Researcher: The target is small ribosomal subunit protein bS16: MLKIRLSRVGAKKKPKYRIVVADEQTKRDGKFLEVVGHYNPLIEPAEIKVVKERYNHWLSTGAQPTKSVINLFKRYEKVSRASR

The starting nanobody, numbered sequentially along its chain, is: EVQLVESGGGVVQPGGSLRLSCAASGFTFKYSNMYWYRQAAGIERELIASINDEGYAHYVKSVKGRFTISRDNSENTMYLQMNSLRAEDTGLYYCAKSLYVTIRGGKLVAGDADYWGQGTLVTVSS

Folding the sequences together gives this model.
Amino acid sequence: MLKIRLSRVGAKKKPKYRIVVADEQTKRDGKFLEVVGHYNPLIEPAEIKVVKERYNHWLSTGAQPTKSVINLFKRYEKVSRASR
Amino acid sequence: EVQLVESGGGVVQPGGSLRLSCAASGFTFKYSNMYWYRQAAGIERELIASINDEGYAHYVKSVKGRFTISRDNSENTMYLQMNSLRAEDTGLYYCAKSLYVTIRGGKLVAGDADYWGQGTLVTVSS
């Protein structure tokens, strides 16, 4: 089963994240199919970038986002809706 | 290849209405956020409206209540209904798409679009 999850990158004590599509059975430091976004909590202000077209494509194939990704994306959507 | 083609521009009197269209191809339109920008002479392009893949719209203050963005995913087409037009609405109107959707500091950032149409001219003559 494919998952959409955060994959930590960056130096020790300087975490940055990729949002990746990977098989659930693959080891956590293993291979992934695609990077669909980035999350940098260390910059001011914090930044989330999502390749929306690719994220939606993988959802349509049945890939399941983890709770961490869902919560991150919900924060994103709330900001978009509030700006209406 | 991504292609965005605007149409529907023209000359209109103040208080009039126009409907712009943007025909899209070369990407999965229904999965993408789409944008309208405009450019008056001597000014940088400005974002005026956006619509996400779920149909939620955002407008800048100067057009809110007068302009309505919409999309038809079955026709790969985005629209901008412009009512109560004013002289300051004169400009070249662009359909646009970005690769990323960016949030910075909890706000959606009106960043640079990655793909643009050629634009359609709207002239509001007094």
């Amino acid at each position: 089963m494919l998952k959409i999850r955060l994959s930590r990158v960056g130096a020790k004590k300087k975490p940055k994240y990729r949002i990746v599509v990977a098989d659930e059975q693959t080891k956590r430091d293993g291979k992934f199919l695609e990077v669909v976004g980035h999350y940098n909590p260390l910059i001011e202000p914090a930044e989330i970038k999502v390749v929306k077209e690719r994220y939606n494509h993988w959802l349509s194939t049945g890939a399941q986002p983890t709770k961490s990704v869902i919560n991150l994306f919900k924060r994103y959507e709330k900001v978009s809706r509030a700006s209406r | 290849e991504v292609q965005l083609v605007e149409s529907g521009g023209g000359v209109v009197q103040p208080g009039g209405s126009l409907r712009l269209s943007c025909a899209a191809s070369g990407f999965t339109f229904k999965y993408s956020n789409m944008y309208w920008y405009r450019q008056a002479a001597g000014i940088e392009r400005e974002l005026i409206a956006s619509i996400n893949d779920e149909g939620y719209a955002h407008y800048v203050k100067s057009v809110k209540g007068r302009f309505t963005i919409s999309r038809d995913n079955s026709e790969n087409t985005m629209y901008l209904q412009m009512n109560s037009l004013r002289a300051e609405d004169t400009g070249l109107y662009y359909c646009a798409k970005s690769l990323y959707v960016t949030i910075r500091g909890g706000k959606l950032v009106a960043g640079d679009a990655d793909y643009w149409g050629q634009g359609t001219l709207v002239t509001v003559s007094s």

Modeller: Every structure and every effect on binding discussed here is computed, not measured.

Researcher: What does L99F+I103Y do? In the binder's CDR3, L99 rests on target V51, while I103 touches target Y76 and pairs backbones with I48.

Modeller: It is predicted to be helpful and becomes the current lead. Those contacts persist, and Y103 also reaches target S80. The larger ring may cover more of that helix, though either mutation could be responsible.

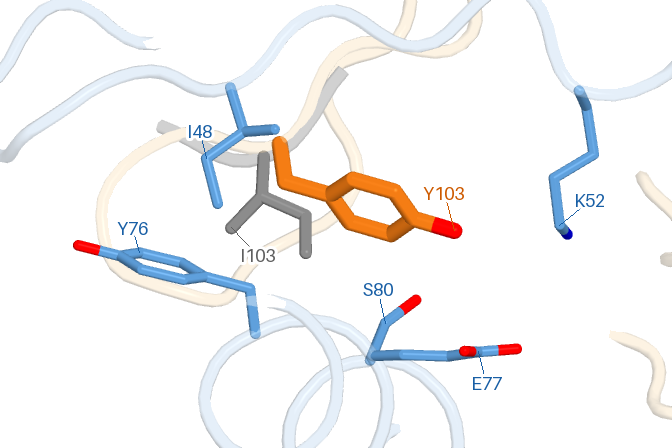
I103Y is shown near target I48, Y76 and S80, with the old side chain gray, the new one orange and target residues blue. These views use one predicted model apiece and draw its polar contacts as dashes; the text follows the consensus of the predictions, so the two can differ.

Researcher: And N33D+L108F? Binder N33 hydrogen-bonds to target K52, and L108 grazes target S80.

Modeller: This pair is predicted to be helpful and is carried forward. D33 forms a salt bridge with K52, while F108 has no stable contact. Charge pairing is a plausible reason, but the mutations aren't separated.

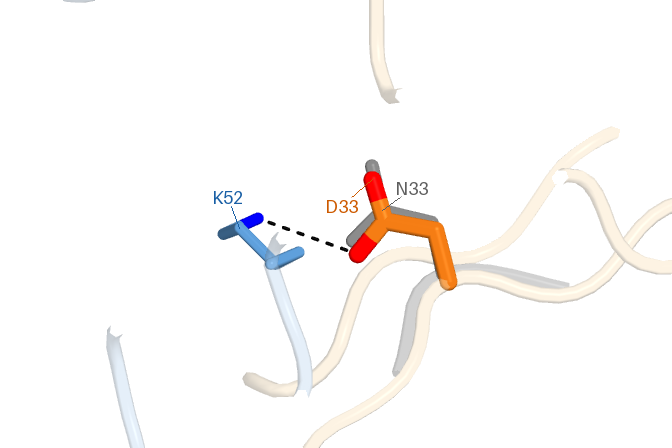
N33D is shown beside target K52.

Researcher: What about T102V+R104K? T102 lies against target E47 and K49, and R104 touches and salt-bridges E47.

Modeller: The variant is predicted to be harmless, with no real gain, so the current lead stays. V102 touches only E47, K104 keeps the bridge, and binder Y103 adds contacts with target I48 and E77. Lysine probably supplies the charge adequately.

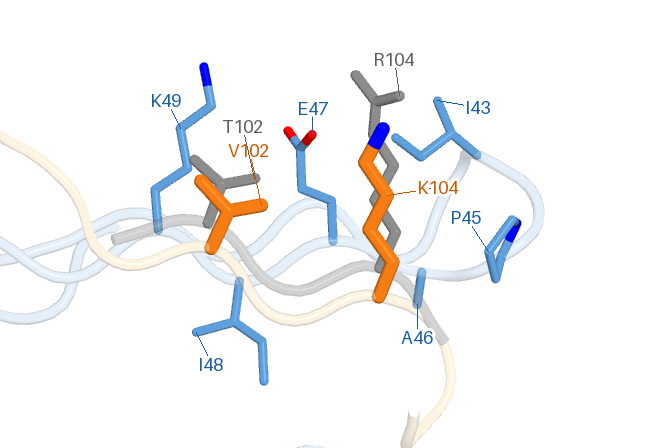
T102V+R104K is shown with target E47 and K49.

Researcher: Suppose it is F99V+T102V, where F99 sits on target V51 and T102 on target E47 and K49?

Modeller: That is predicted to be neutral and isn't kept. V99 only brushes target V50, V51 and K52, V102 retains both contacts, and binder Y103 gains packing against target I48. Small losses and gains may cancel.

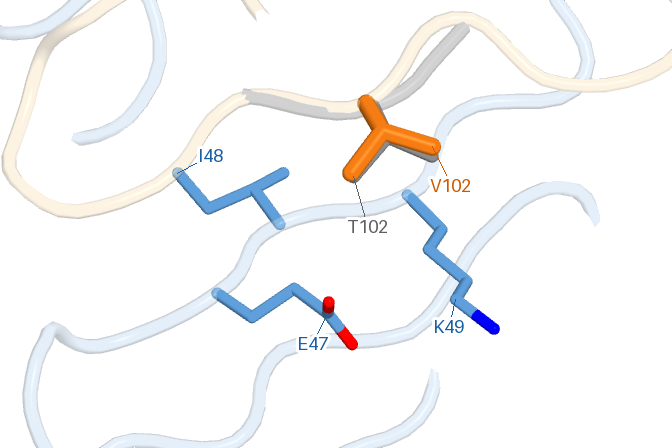
T102V is shown against target E47, I48 and K49.

Researcher: How does K30R+V101I fare? K30 in CDR1 has no lasting target contact, while V101 pairs backbones with target V50 and leans on K52.

Modeller: It is predicted to be harmful and is dropped. R30 finds no steady partner and I101 keeps the same ones, so the contacts don't explain the loss.

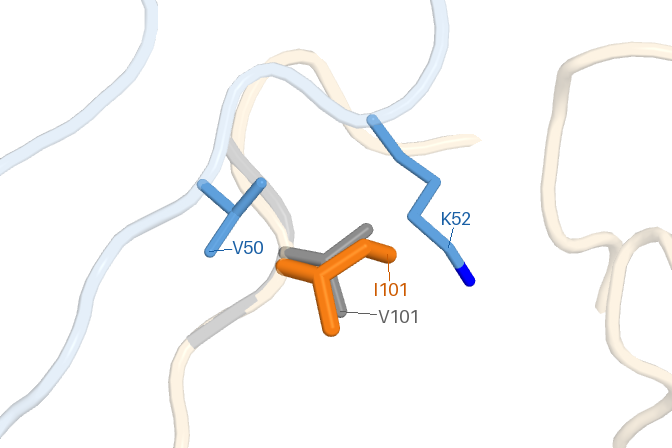
V101I is shown near target V50 and K52.

Researcher: And V101I+T102V, changing the residue on target V50 and K52 along with its neighbour on target E47 and K49?

Modeller: This combination is also predicted to be harmful, leaving the current lead in place. The contacts are unchanged. Both losing variants share V101I, so its extra bulk may fit poorly in this setting.

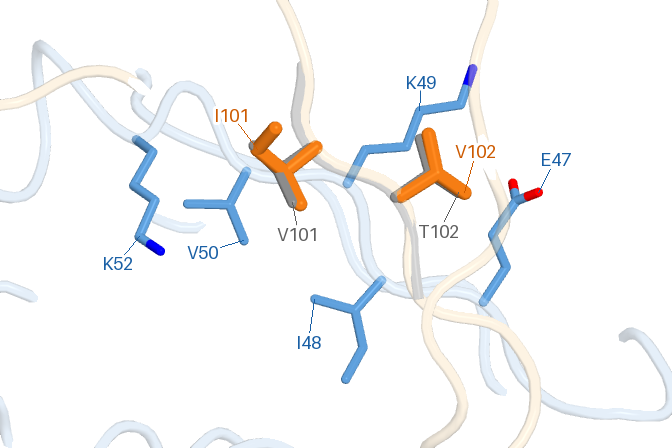
V101I+T102V is shown with target E47, K49, V50 and K52.

Researcher: What happens with D33A+V101I? D33 salt-bridges target K52, which V101 touches while bonding to target V50.

Modeller: The pair is predicted to be helpful and joins the current lead. A33 has no steady contact, and I101 keeps valine's. Binder Y31 and D53 now pack against K52, and Y103 hydrogen-bonds to it. Meanwhile, binder T28 and Y31 lose backbone hydrogen bonds to target E53 and N56, and Y31 leaves target H57. Since V101I accompanies losses elsewhere, the small alanine may let K52 settle differently and accommodate isoleucine.

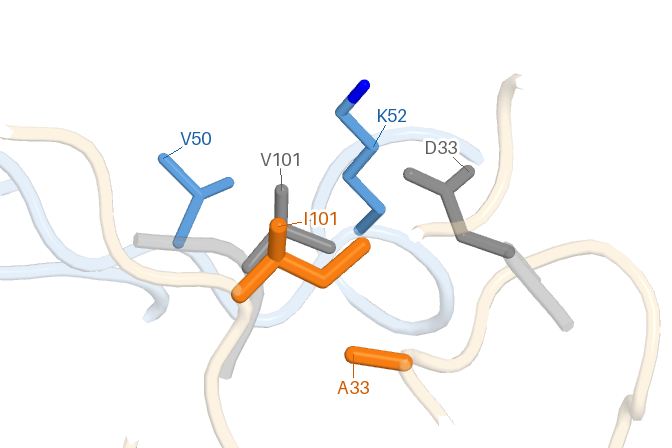
D33A+V101I is shown around target V50 and K52.

Researcher: What of F27H+G106M? F27 skims target E53, and G106 makes a backbone hydrogen bond with target S80.

Modeller: It is predicted to be very harmful and is discarded. No reliable bound arrangement emerges, so new contacts can't be read. Methionine may crowd a spot suited to glycine, or losing F27 may unsettle CDR1.

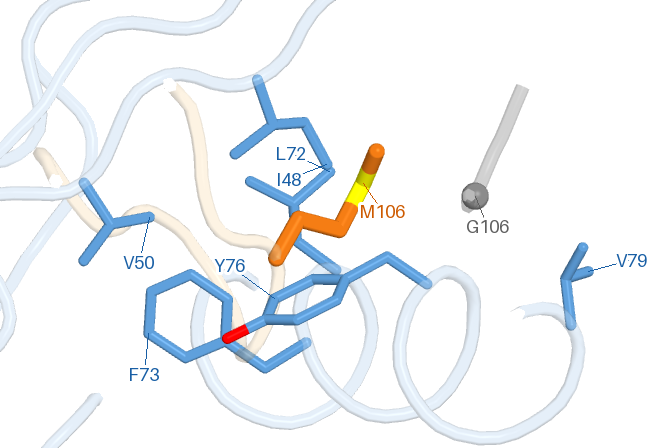
G106M is laid onto the earlier design's pose, near target I48, Y76 and V79.

Researcher: And T28S+R104S? T28 touches and hydrogen-bonds to target E53, while R104 bridges to target E47.

Modeller: Together they are predicted to be strongly harmful, so neither stays. The binder can't be placed with confidence. Serine lacks the charge that arginine and lysine offer E47, although losing the T28 methyl could also matter.

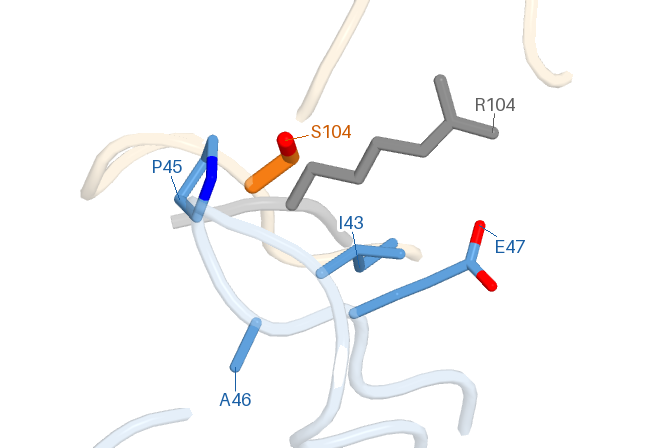
R104S is shown near target P45, A46 and E47.

Researcher: What does F99V+T102V do on the current lead? F99 still contacts target V51, and T102 target E47 and K49.

Modeller: Here it is predicted to be helpful, and both mutations are kept. The valines retain those contacts, and binder T28 regains its backbone hydrogen bond to target E53. Valine favors extended backbones, which may suit pairing with this target strand. The same pair is neutral before D33A+V101I, so its benefit appears to depend on that background.

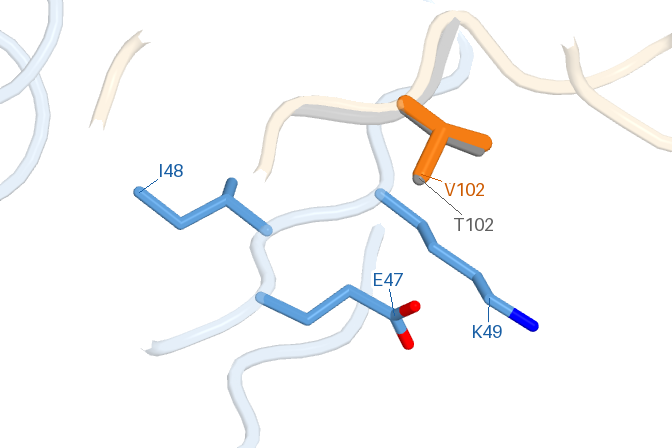
T102V is shown beside target E47, I48 and K49.

Researcher: How about D53Y+G106V? Binder D53, in CDR2, touches and salt-bridges target K52, and G106 bonds to the backbone of target S80.

Modeller: The variant is predicted to be severely harmful and is set aside, with no dependable pose. Tyrosine removes a charge partner for K52, and valine may crowd the loop at 106. Either could suffice.

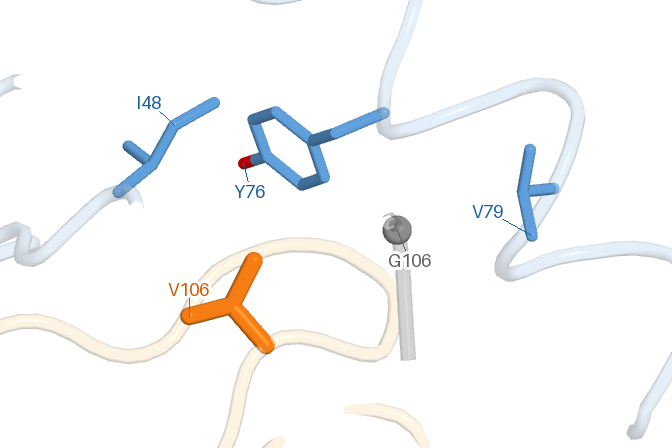
G106V is overlaid on the earlier design's pose, with target I48, Y76 and V79.

Researcher: And T28R+R104E? T28 hydrogen-bonds to target E53 through both backbone and side chain, and R104 pairs with target E47.

Modeller: That is predicted to be very harmful, and the current lead stands. The complex has no trustworthy arrangement. Glutamate probably repels E47, and arginine may be too long to replace threonine's close bonding.

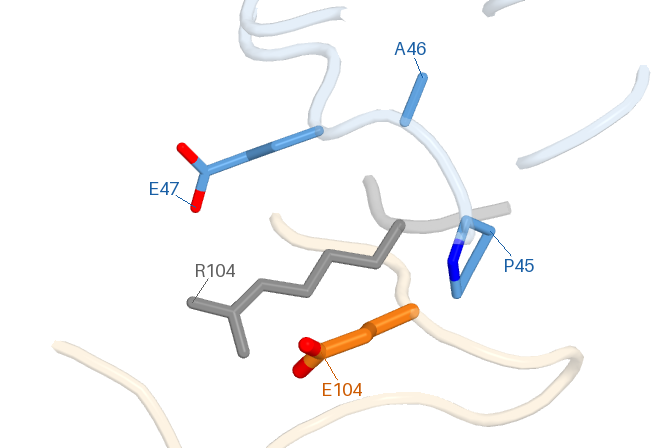
R104E is shown with target P45, A46 and E47.

Researcher: What about D53Y+Y56R, both in CDR2? D53 bridges to target K52, and Y56 rests against target S83.

Modeller: These mutations are predicted to be highly harmful and aren't adopted. Again the binder has no convincing placement. Both variants containing D53Y fare badly, which suggests that aspartate matters, though neither isolates it.

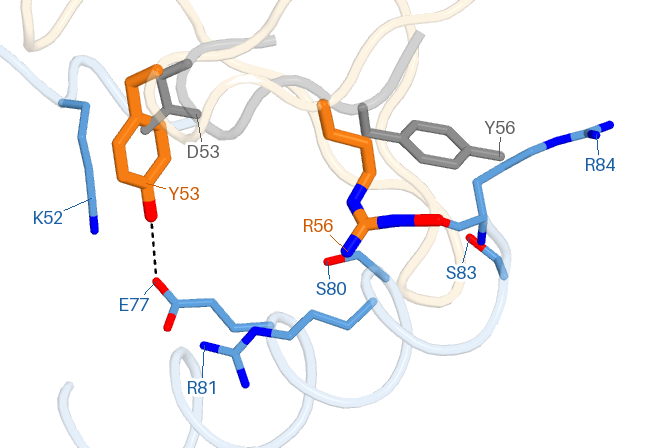
D53Y+Y56R is shown near target K52, R81, S83 and R84.

Researcher: How does D53E+K107W compare? D53 both packs against and salt-bridges target K52, while K107 scarcely reaches target V79.

Modeller: It is predicted to be very harmful and is rejected. The new glutamate keeps the bridge but loses the packing, and W107 has no stable contact. Binder E54 also loses its salt bridge to K52, and Y103 its hydrogen bond. The longer acid may disrupt that cluster, although tryptophan could contribute.

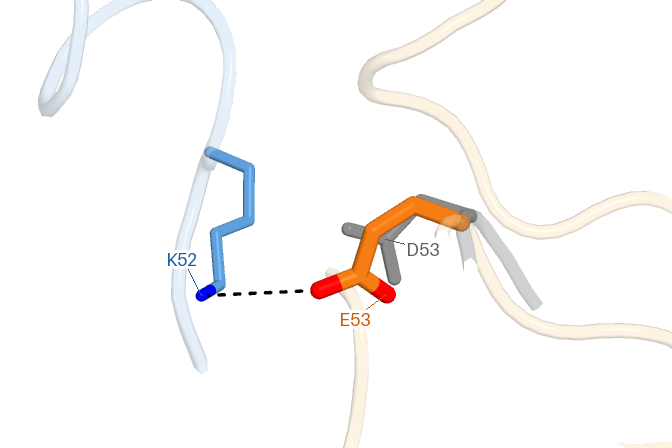
D53E is shown next to target K52.

Researcher: And V102I+Y103R? V102 lies on target E47 and K49. Y103 pairs backbones with target I48, hydrogen-bonds to K52 and touches Y76.

Modeller: The change is predicted to be harmful, so the current lead holds. I102 keeps its contacts. R103 retains the backbone bond and hydrogen-bonds to target S80, but loses K52 and Y76. Binder E54 and I101 lose their K52 contacts too, and T28 its backbone bond to target E53. A positive charge replacing the ring may disturb K52's surroundings.

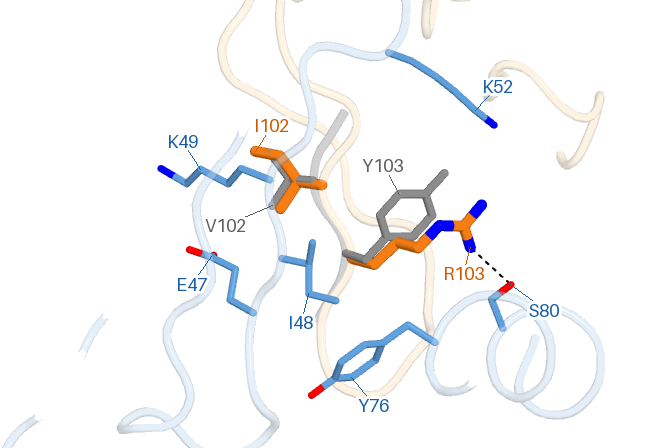
V102I+Y103R is shown with target E47, K49, K52, Y76 and S80.

Researcher: What does R104K+G105K do? R104 salt-bridges target E47, and G105 shares a backbone hydrogen bond with target A46.

Modeller: It is predicted to be strongly harmful and isn't retained. No credible pose emerges. Because R104K is tolerated alongside T102V earlier, suspicion falls on G105K, perhaps because the loop needs glycine's flexibility.

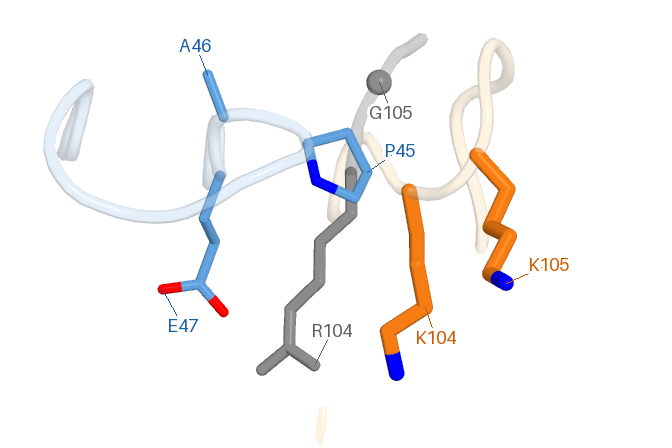
R104K+G105K is shown beside target P45, A46 and E47.

Researcher: Which design is best overall?

Modeller: The one carrying N33A+L99V+V101I+T102V+I103Y+L108F relative to the start: EVQLVESGGGVVQPGGSLRLSCAASGFTFKYSAMYWYRQAAGIERELIASINDEGYAHYVKSVKGRFTISRDNSENTMYLQMNSLRAEDTGLYYCAKSVYIVYRGGKFVAGDADYWGQGTLVTVSS

It is predicted to be far better than the starting nanobody, with moderate confidence in its interface.

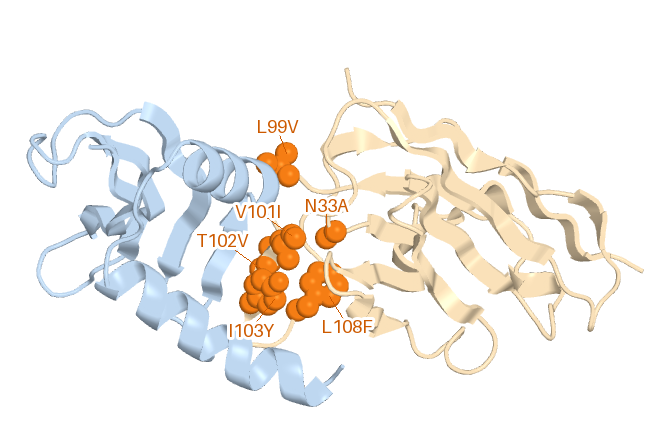
The whole final complex is shown with the target pale blue, the binder pale orange and side chains that differ from the start as orange spheres.

Researcher: What does this target want from a binder?

Modeller: The predictions favor a CDR3 that pairs backbones with it, joining binder 101, 103, 105 and 106 to target V50, I48, A46 and S80 respectively. They favor branched hydrophobic side chains at 99, 101 and 102 when binder 33 is alanine, tyrosine at 103 against target Y76, and a positive charge at 104 for target E47. Binder Y100, never varied, covers target H38 and K49 through V51.

Target K52 appears to be the hub, surrounded by binder Y31, D53, E54, I101 and Y103, while binder T28 offers a short hydrogen-bonding side chain to target E53. Because the mutations come in pairs, individual blame is uncertain, but the predictions argue against replacing the glycines at 105 and 106, enlarging D53, putting arginine at 103, or removing the positive charge at 104.